# Fitting a nanobody to the surface of YoeB

The nanobody studied here covers a patch of the bacterial toxin YoeB where a helix lies beside a β-strand. The helix presents a mixture of aromatic, aliphatic and polar side chains, while the strand offers backbone groups for hydrogen bonding.

Target sequence: MKIAFTELSWHDYLWFQQNDKKLLKRINLLIKAIARDPFDGIGKPEPLKANLSGYWSRRINSEHRLVYTIADRDLLIISCRFHYQR

Starting nanobody: EVQLVESGGGVVQPGGSLRLSCAASGFTLSSYLMYWYRQAAGIERELIAYISPDGRIDYVDSVKGRFTISRDNSENTMYLQMNSLRAEDTGLYYCARGRKLGGFYILDGEGADHWGQGTLVTVSS

Every structure and binding outcome described here is computed rather than measured. Each design is compared with its parent, the best design so far. Residues are numbered sequentially along each chain, not by an antibody scheme, and belong to the binder unless assigned to the target.

## 1. p.Tyr35Gln + p.Tyr50Ser

For p.Tyr35Gln + p.Tyr50Ser, the computation gives weaker binding. In the parent, Tyr35 of CDR1 hydrogen-bonds to target Trp10, and Tyr50 of CDR2 to target His11. Both rings rest on target Leu14, and Tyr50 also meets target Gln18. The variant cannot be placed reliably, plausibly because the smaller polar side chains cover the helix poorly. The starting design remains the parent.

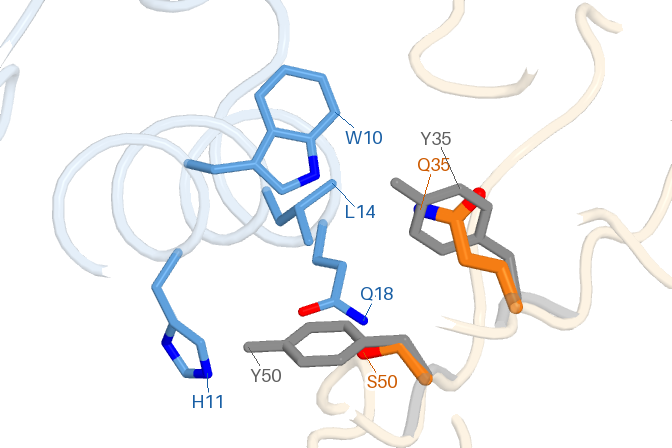
The p.Tyr35Gln + p.Tyr50Ser variant laid onto the parent's pose, with old side chains in gray, new ones in orange and target Trp10, His11, Leu14 and Gln18 in blue. Dashes in these pictures mark polar contacts in a single prediction; the text goes by what most predictions agree on, which may be fewer bonds.

## 2. p.Asp54Ser + p.Gly98Pro

With p.Asp54Ser + p.Gly98Pro, predicted affinity rises greatly. Asp54 in CDR2 holds a negative charge close to target Glu7, whereas the neutral serine only brushes that residue. In CDR3, Gly98 has no steady contact, but proline packs against target Trp10. Framework Val60 loses its contact with target Gln18.

Relief of repulsion, added packing and a stiffer loop could all contribute, and the design does not separate them. Both edits are carried forward.

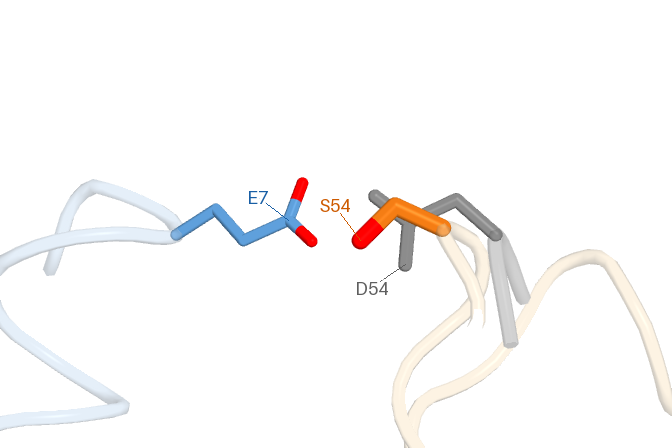
The p.Asp54Ser edit beside target Glu7.

## 3. p.Phe104Tyr + p.Ile106Val

The pair p.Phe104Tyr + p.Ile106Val brings a predicted loss in complex formation. In CDR3, tyrosine keeps the contacts of Phe104 with target Ala4, Phe5, Thr6 and Leu76. Ile106 sits against target Ala4, but the shorter valine only grazes target Lys2, Ile3 and Ala4. Either the thinner packing or a hydroxyl in largely nonpolar surroundings may be responsible. The parent is kept.

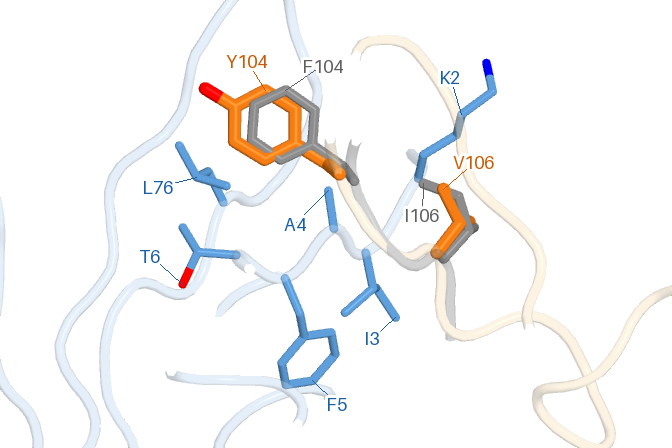
The p.Phe104Tyr + p.Ile106Val edits with target Lys2 through Thr6 and Leu76.

## 4. p.Tyr105Asp + p.Leu107Tyr

For p.Tyr105Asp + p.Leu107Tyr, computed binding is far weaker. Tyr105 and Leu107 pair their backbones with target Phe5 and Ile3, respectively. The tyrosine ring lies on target Glu7 and Trp10, and the leucine nestles among target Ile3, Phe5, Trp10 and Tyr13. No dependable complex emerges for the variant. Aspartate may repel target Glu7, and tyrosine may be too bulky for the leucine's place.

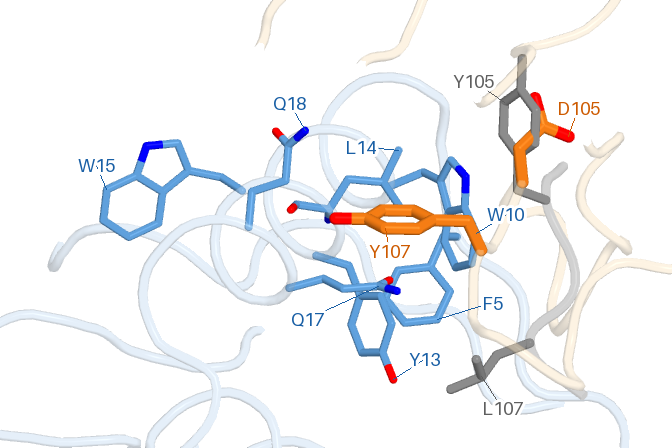
The p.Tyr105Asp + p.Leu107Tyr variant laid onto the parent's pose, near target Phe5, Trp10, Tyr13 and Leu14.

## 5. p.Leu33Thr + p.Pro53Gly

With p.Leu33Thr + p.Pro53Gly, modelled affinity falls below the parent's. Leu33 in CDR1 leans on target Leu14, which threonine scarcely reaches. Position 53 skims target Glu7 before and after. Ser52 gains packing against target His11, but Tyr50 loses its hydrogen bond there, and framework Leu47 leaves target Leu14. A smaller side chain and a more flexible CDR2 may together loosen the fit to the helix.

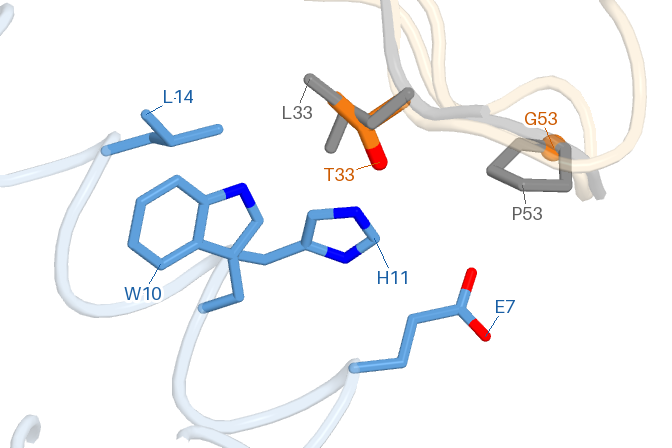
The p.Leu33Thr + p.Pro53Gly edits with target Glu7, Trp10, His11 and Leu14.

## 6. p.Leu33Tyr + p.Leu107Gly

The expected consequence of p.Leu33Tyr + p.Leu107Gly is a large loss of binding. Tyr33 reaches further than leucine, touching target Glu7, Trp10, His11 and Leu14 and hydrogen-bonding to the backbone of that glutamate. Gly107 retains the backbone bond to target Ile3 but gives up all the leucine's packing, and Leu47 parts from target Leu14. The vacated hydrophobic site is the likeliest cause, although neither edit is tested alone.

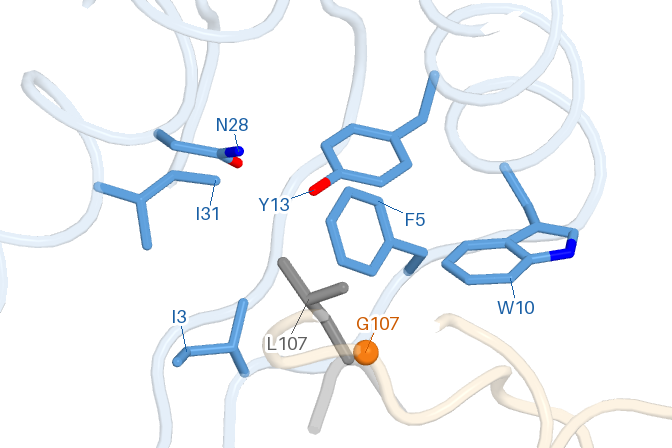
The p.Leu107Gly edit among target Ile3, Phe5, Trp10 and Tyr13.

## 7. p.Tyr35Phe + p.Phe104Ser

For p.Tyr35Phe + p.Phe104Ser, the computation gives much weaker binding. Phenylalanine lacks the hydroxyl with which Tyr35 can bond to target Trp10, and serine has no ring to spread across target Ala4, Phe5, Thr6 and Leu76. The variant's position on the target is uncertain, so these losses are inferred from the parent's contacts.

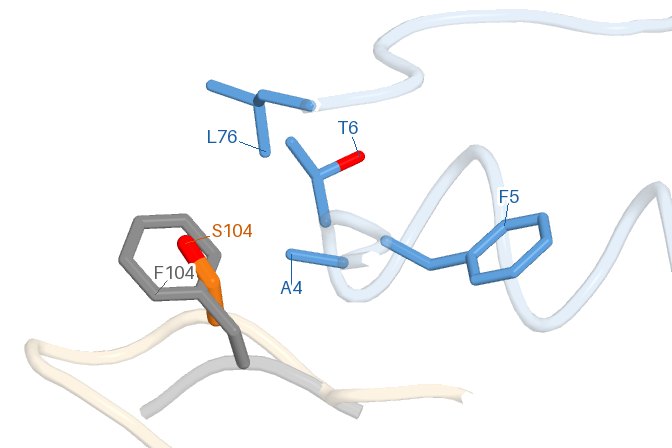
The p.Phe104Ser edit with target Ala4, Phe5, Thr6 and Leu76.

## 8. p.Arg99Asp + p.Leu101Tyr

With p.Arg99Asp + p.Leu101Tyr, predicted affinity roughly matches the parent's. Arg99 in CDR3 only brushes target Lys2, and aspartate forms no steady contact despite its complementary charge. Leu101 packs against the same lysine, which tyrosine hardly meets. Leu33 also loses its packing on target Leu14, and Pro98 on target Trp10. The contacts do not explain why these losses cost so little. The parent is retained.

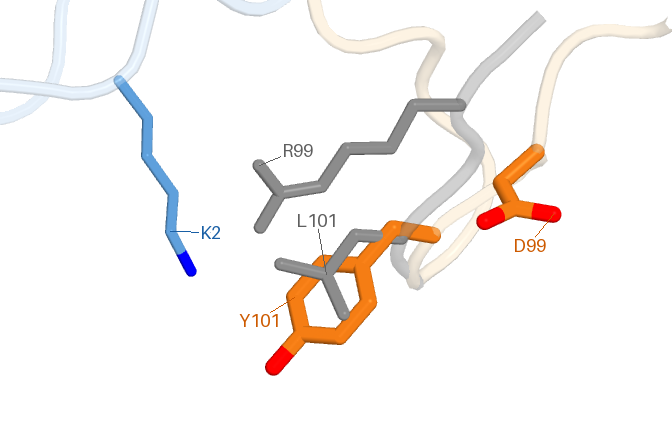
The p.Arg99Asp + p.Leu101Tyr edits near target Lys2.

## 9. p.Arg56His + p.Ile106Thr

The pair p.Arg56His + p.Ile106Thr brings a large predicted loss in complex formation. In the parent, Arg56 of CDR2 lies against target His11 and Ile106 against target Ala4; the variant has no trustworthy pose. Threonine keeps the β-branch of isoleucine but is smaller and polar, which may suit the alanine's methyl group poorly. The histidine could also contribute.

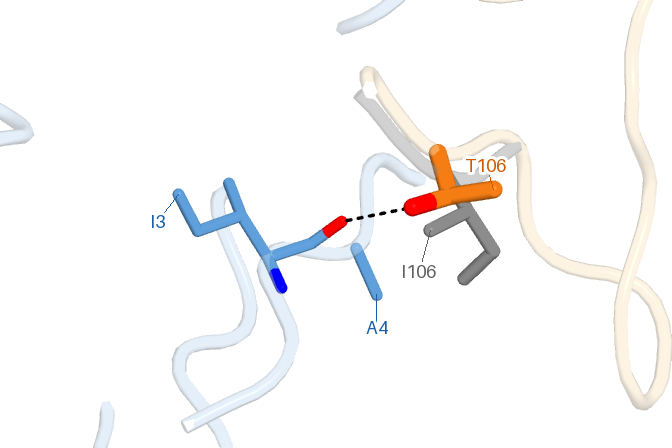
The p.Ile106Thr edit beside target Ile3 and Ala4.

## 10. p.Ile106Val + p.Leu107Gly

Computed binding for p.Ile106Val + p.Leu107Gly is far weaker. Both edits trim the CDR3 segment that runs along the target strand, shortening the side chain on target Ala4 and deleting the one among target Ile3, Phe5, Trp10 and Tyr13. The binder no longer settles into a clear position, which suggests that backbone pairing needs support from hydrophobic side chains.

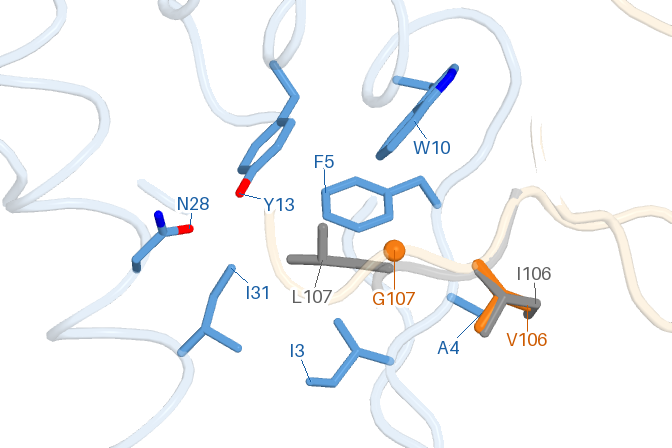
The p.Ile106Val + p.Leu107Gly edits with target Ile3, Ala4, Phe5, Trp10 and Tyr13.

## 11. p.Phe104Ile + p.Ile106Val

With p.Phe104Ile + p.Ile106Val, modelled affinity drops sharply, and no reliable complex is obtained. Design 3 has the same parent and the same valine, yet fares less badly with tyrosine at 104. The difference therefore lies at that position, where a flat ring probably covers target Ala4, Phe5, Thr6 and Leu76 better than a branched aliphatic chain can.

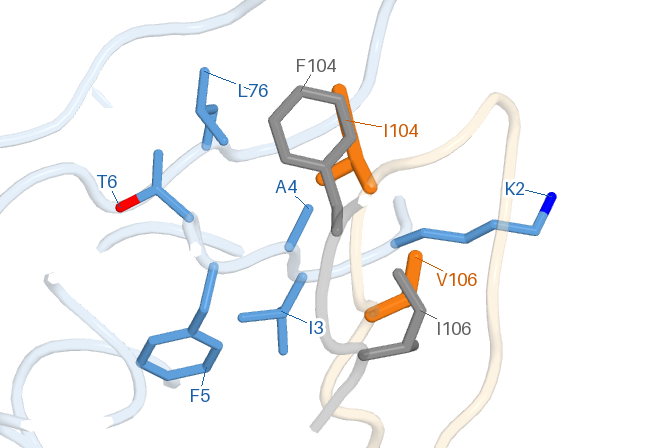
The p.Phe104Ile + p.Ile106Val edits with target Lys2 through Thr6 and Leu76.

## 12. p.Leu33Lys + p.Arg56Met

The predicted consequence of p.Leu33Lys + p.Arg56Met is a large loss of binding. Lysine brings a charge to the spot where Leu33 meets the nonpolar target Leu14, while methionine replaces the arginine lying on target His11. Burying the lysine would be costly, but without a credible pose that explanation remains tentative.

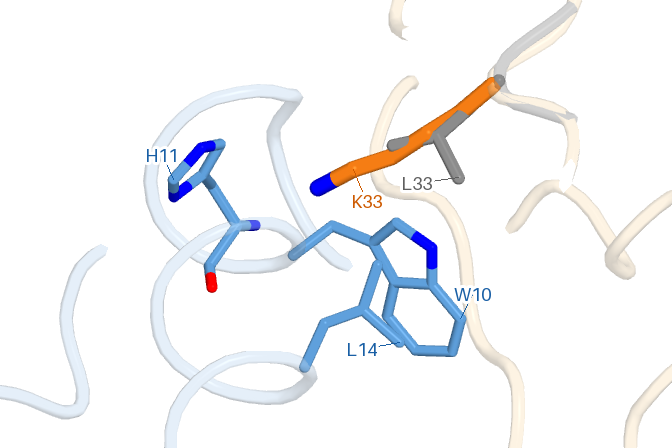
The p.Leu33Lys edit, with the variant laid onto the parent's pose, near target Trp10, His11 and Leu14.

## 13. p.Leu101Pro + p.Leu107Gly

For p.Leu101Pro + p.Leu107Gly, the computation gives much weaker binding and leaves the arrangement of the complex unresolved. Proline replaces the leucine on target Lys2 and may distort CDR3. Glycine again empties the site beside target Phe5 and Trp10. Gly107 has now accompanied a large predicted loss with three different partner edits, which points to the missing leucine.

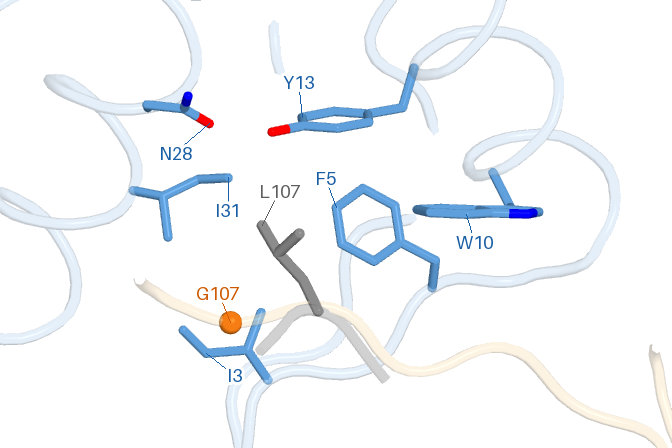
The p.Leu107Gly edit with target Ile3, Phe5, Trp10, Tyr13, Asn28 and Ile31.

## 14. p.Tyr50Phe + p.Arg56Asn

With p.Tyr50Phe + p.Arg56Asn, predicted affinity increases. Phe50 gives up the hydrogen bond to target His11 but keeps the ring's packing on target His11, Leu14 and Gln18. Asn56 only grazes the histidine on which arginine rested. Elsewhere, Leu33 gains contact with target Trp10, and Ser52 both packs against and hydrogen-bonds to target Glu7.

Since the edited residues themselves lose contacts, the benefit may come from letting their neighbors settle against the helix. This design becomes the parent.

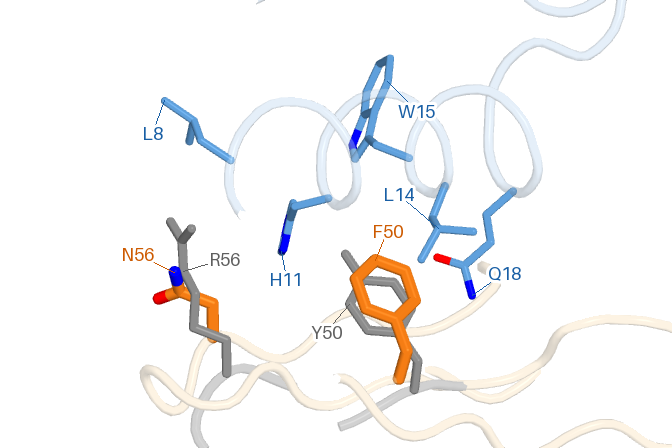
The p.Tyr50Phe + p.Arg56Asn edits with target Leu8, His11, Leu14, Trp15 and Gln18.

## 15. p.Asp58Asn + p.Tyr59Arg

The pair p.Asp58Asn + p.Tyr59Arg brings a modelled loss in complex formation. In the parent, Asp58 of CDR2 hydrogen-bonds to target His11, whereas asparagine merely skims target Trp15, Gln18 and Asn19. Position 59 stays at the fringe of target Gln18. Ser52 and Ser54 both lose hydrogen bonds to target Glu7, so the aspartate may help to position the whole loop. Neither edit is kept.

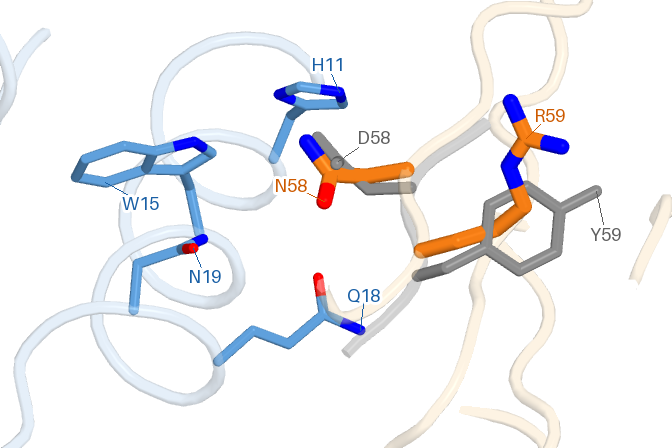
The p.Asp58Asn + p.Tyr59Arg edits with target His11, Trp15, Gln18 and Asn19.

## 16. p.Tyr105Leu + p.Leu107Val

Computed binding for p.Tyr105Leu + p.Leu107Val is far weaker. The first edit removes the ring lying on target Glu7 and Trp10, and the second shortens the side chain reaching toward target Ile3, Phe5 and Tyr13. The variant cannot be placed with confidence. Both replacements are hydrophobic, so shape and reach seem to matter at one or both positions.

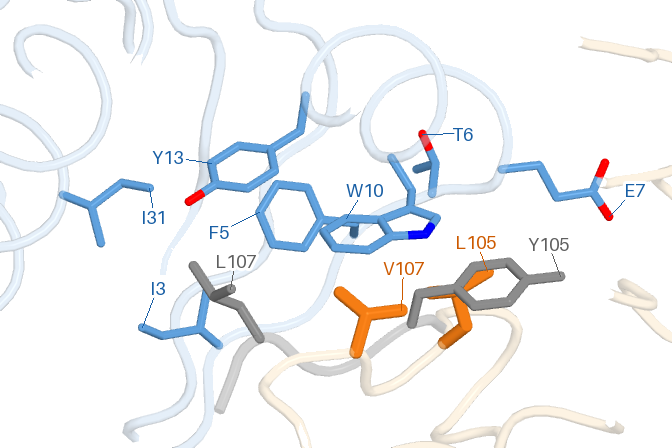
The p.Tyr105Leu + p.Leu107Val edits with target Ile3, Phe5, Glu7, Trp10 and Tyr13.

## 17. p.Asn56Phe + p.Ile106Arg

With p.Asn56Phe + p.Ile106Arg, expected affinity falls steeply, and no well-defined complex results. Phenylalanine adds bulk where Asn56 scarcely meets target His11. Arginine replaces the nonpolar contact on target Ala4 and may bring positive charge near target Lys2. Every design that alters Ile106 has ranked below its parent, although always with a second edit present.

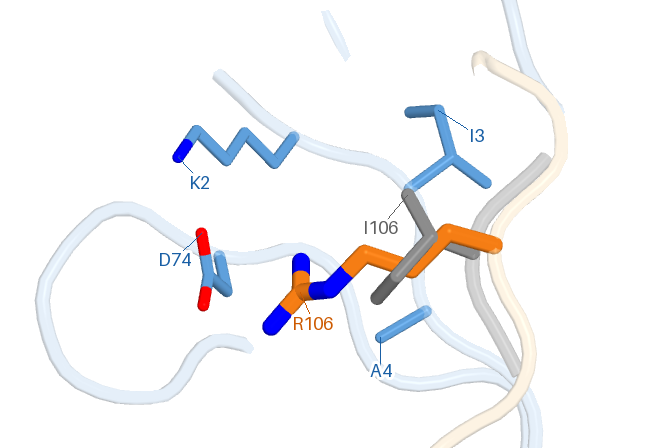
The p.Ile106Arg edit with target Lys2, Ile3, Ala4 and Asp74.

## 18. p.Ile57Tyr + p.Gly111Leu

The predicted consequence of p.Ile57Tyr + p.Gly111Leu is a gain in binding. Ile57 in CDR2 has no steady contact, and tyrosine only brushes target His11. In CDR3, Gly111 hardly reaches target Trp10, whereas leucine packs against target Trp10, Tyr13, Leu14 and Gln17. Leu47 loses its contact with that glutamine. The new hydrophobic cover on the helix is the likelier explanation, though the edits are not separated. Both are carried forward.

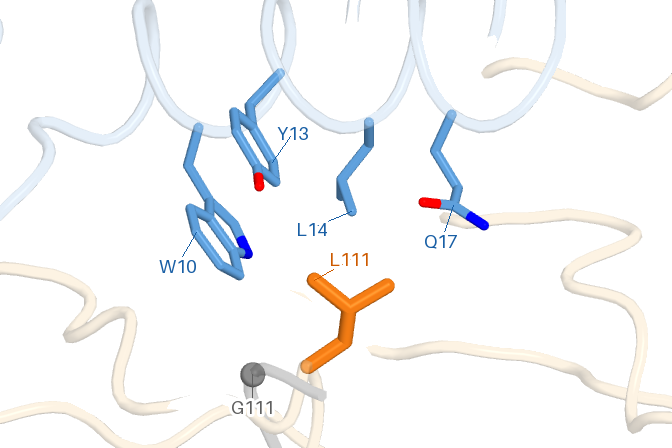
The p.Gly111Leu edit with target Trp10, Tyr13, Leu14 and Gln17.

## The resulting nanobody

Design 18 is the best overall and is predicted to bind far better than the start, with a confidently modelled interface. It carries p.Tyr50Phe + p.Asp54Ser + p.Arg56Asn + p.Ile57Tyr + p.Gly98Pro + p.Gly111Leu.

Final sequence: EVQLVESGGGVVQPGGSLRLSCAASGFTLSSYLMYWYRQAAGIERELIAFISPSGNYDYVDSVKGRFTISRDNSENTMYLQMNSLRAEDTGLYYCARPRKLGGFYILDGELADHWGQGTLVTVSS

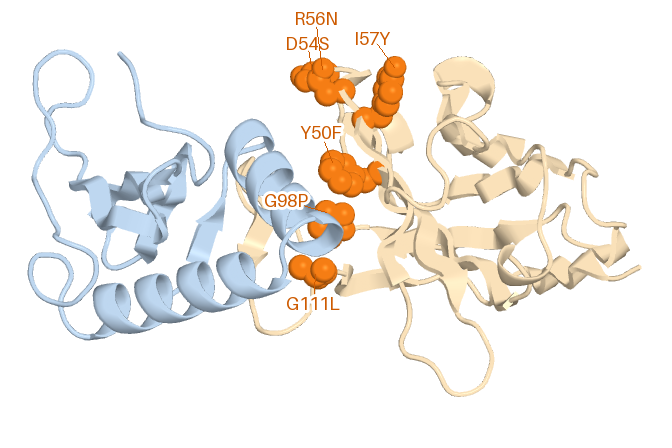
The whole final complex, with the target in pale blue, the binder in pale orange and the side chains that differ from the start as orange spheres.

## What YoeB asks of a binder

Along the target strand, the predictions favor a CDR3 that pairs its backbone with target Ile3 and Phe5 and supports that pairing with well-fitted side chains. These are aromatic rings at 104 and 105, isoleucine at 106, and leucine at 107, where the strand meets target Trp10 and Tyr13. Positions 99 and 101 appear more tolerant.

On the helix, they favor largely nonpolar cover for target Trp10 and Leu14, supplied by Leu33, Tyr35, Leu47, Phe50, Pro98 and Leu111. The ring at 50 can do without its hydroxyl. Near target Glu7, the preferred designs have small, neutral hydrogen-bonding residues, Ser52 and Ser54, and they retain aspartate at 58.

Because the edits come in pairs, these assignments are inferences. Within that limit, the predictions favor avoiding negative charge near target Glu7, charged or small polar residues at 33 and 106, loss of the rings at 104 and 105, and any shrinking or enlargement of Leu107.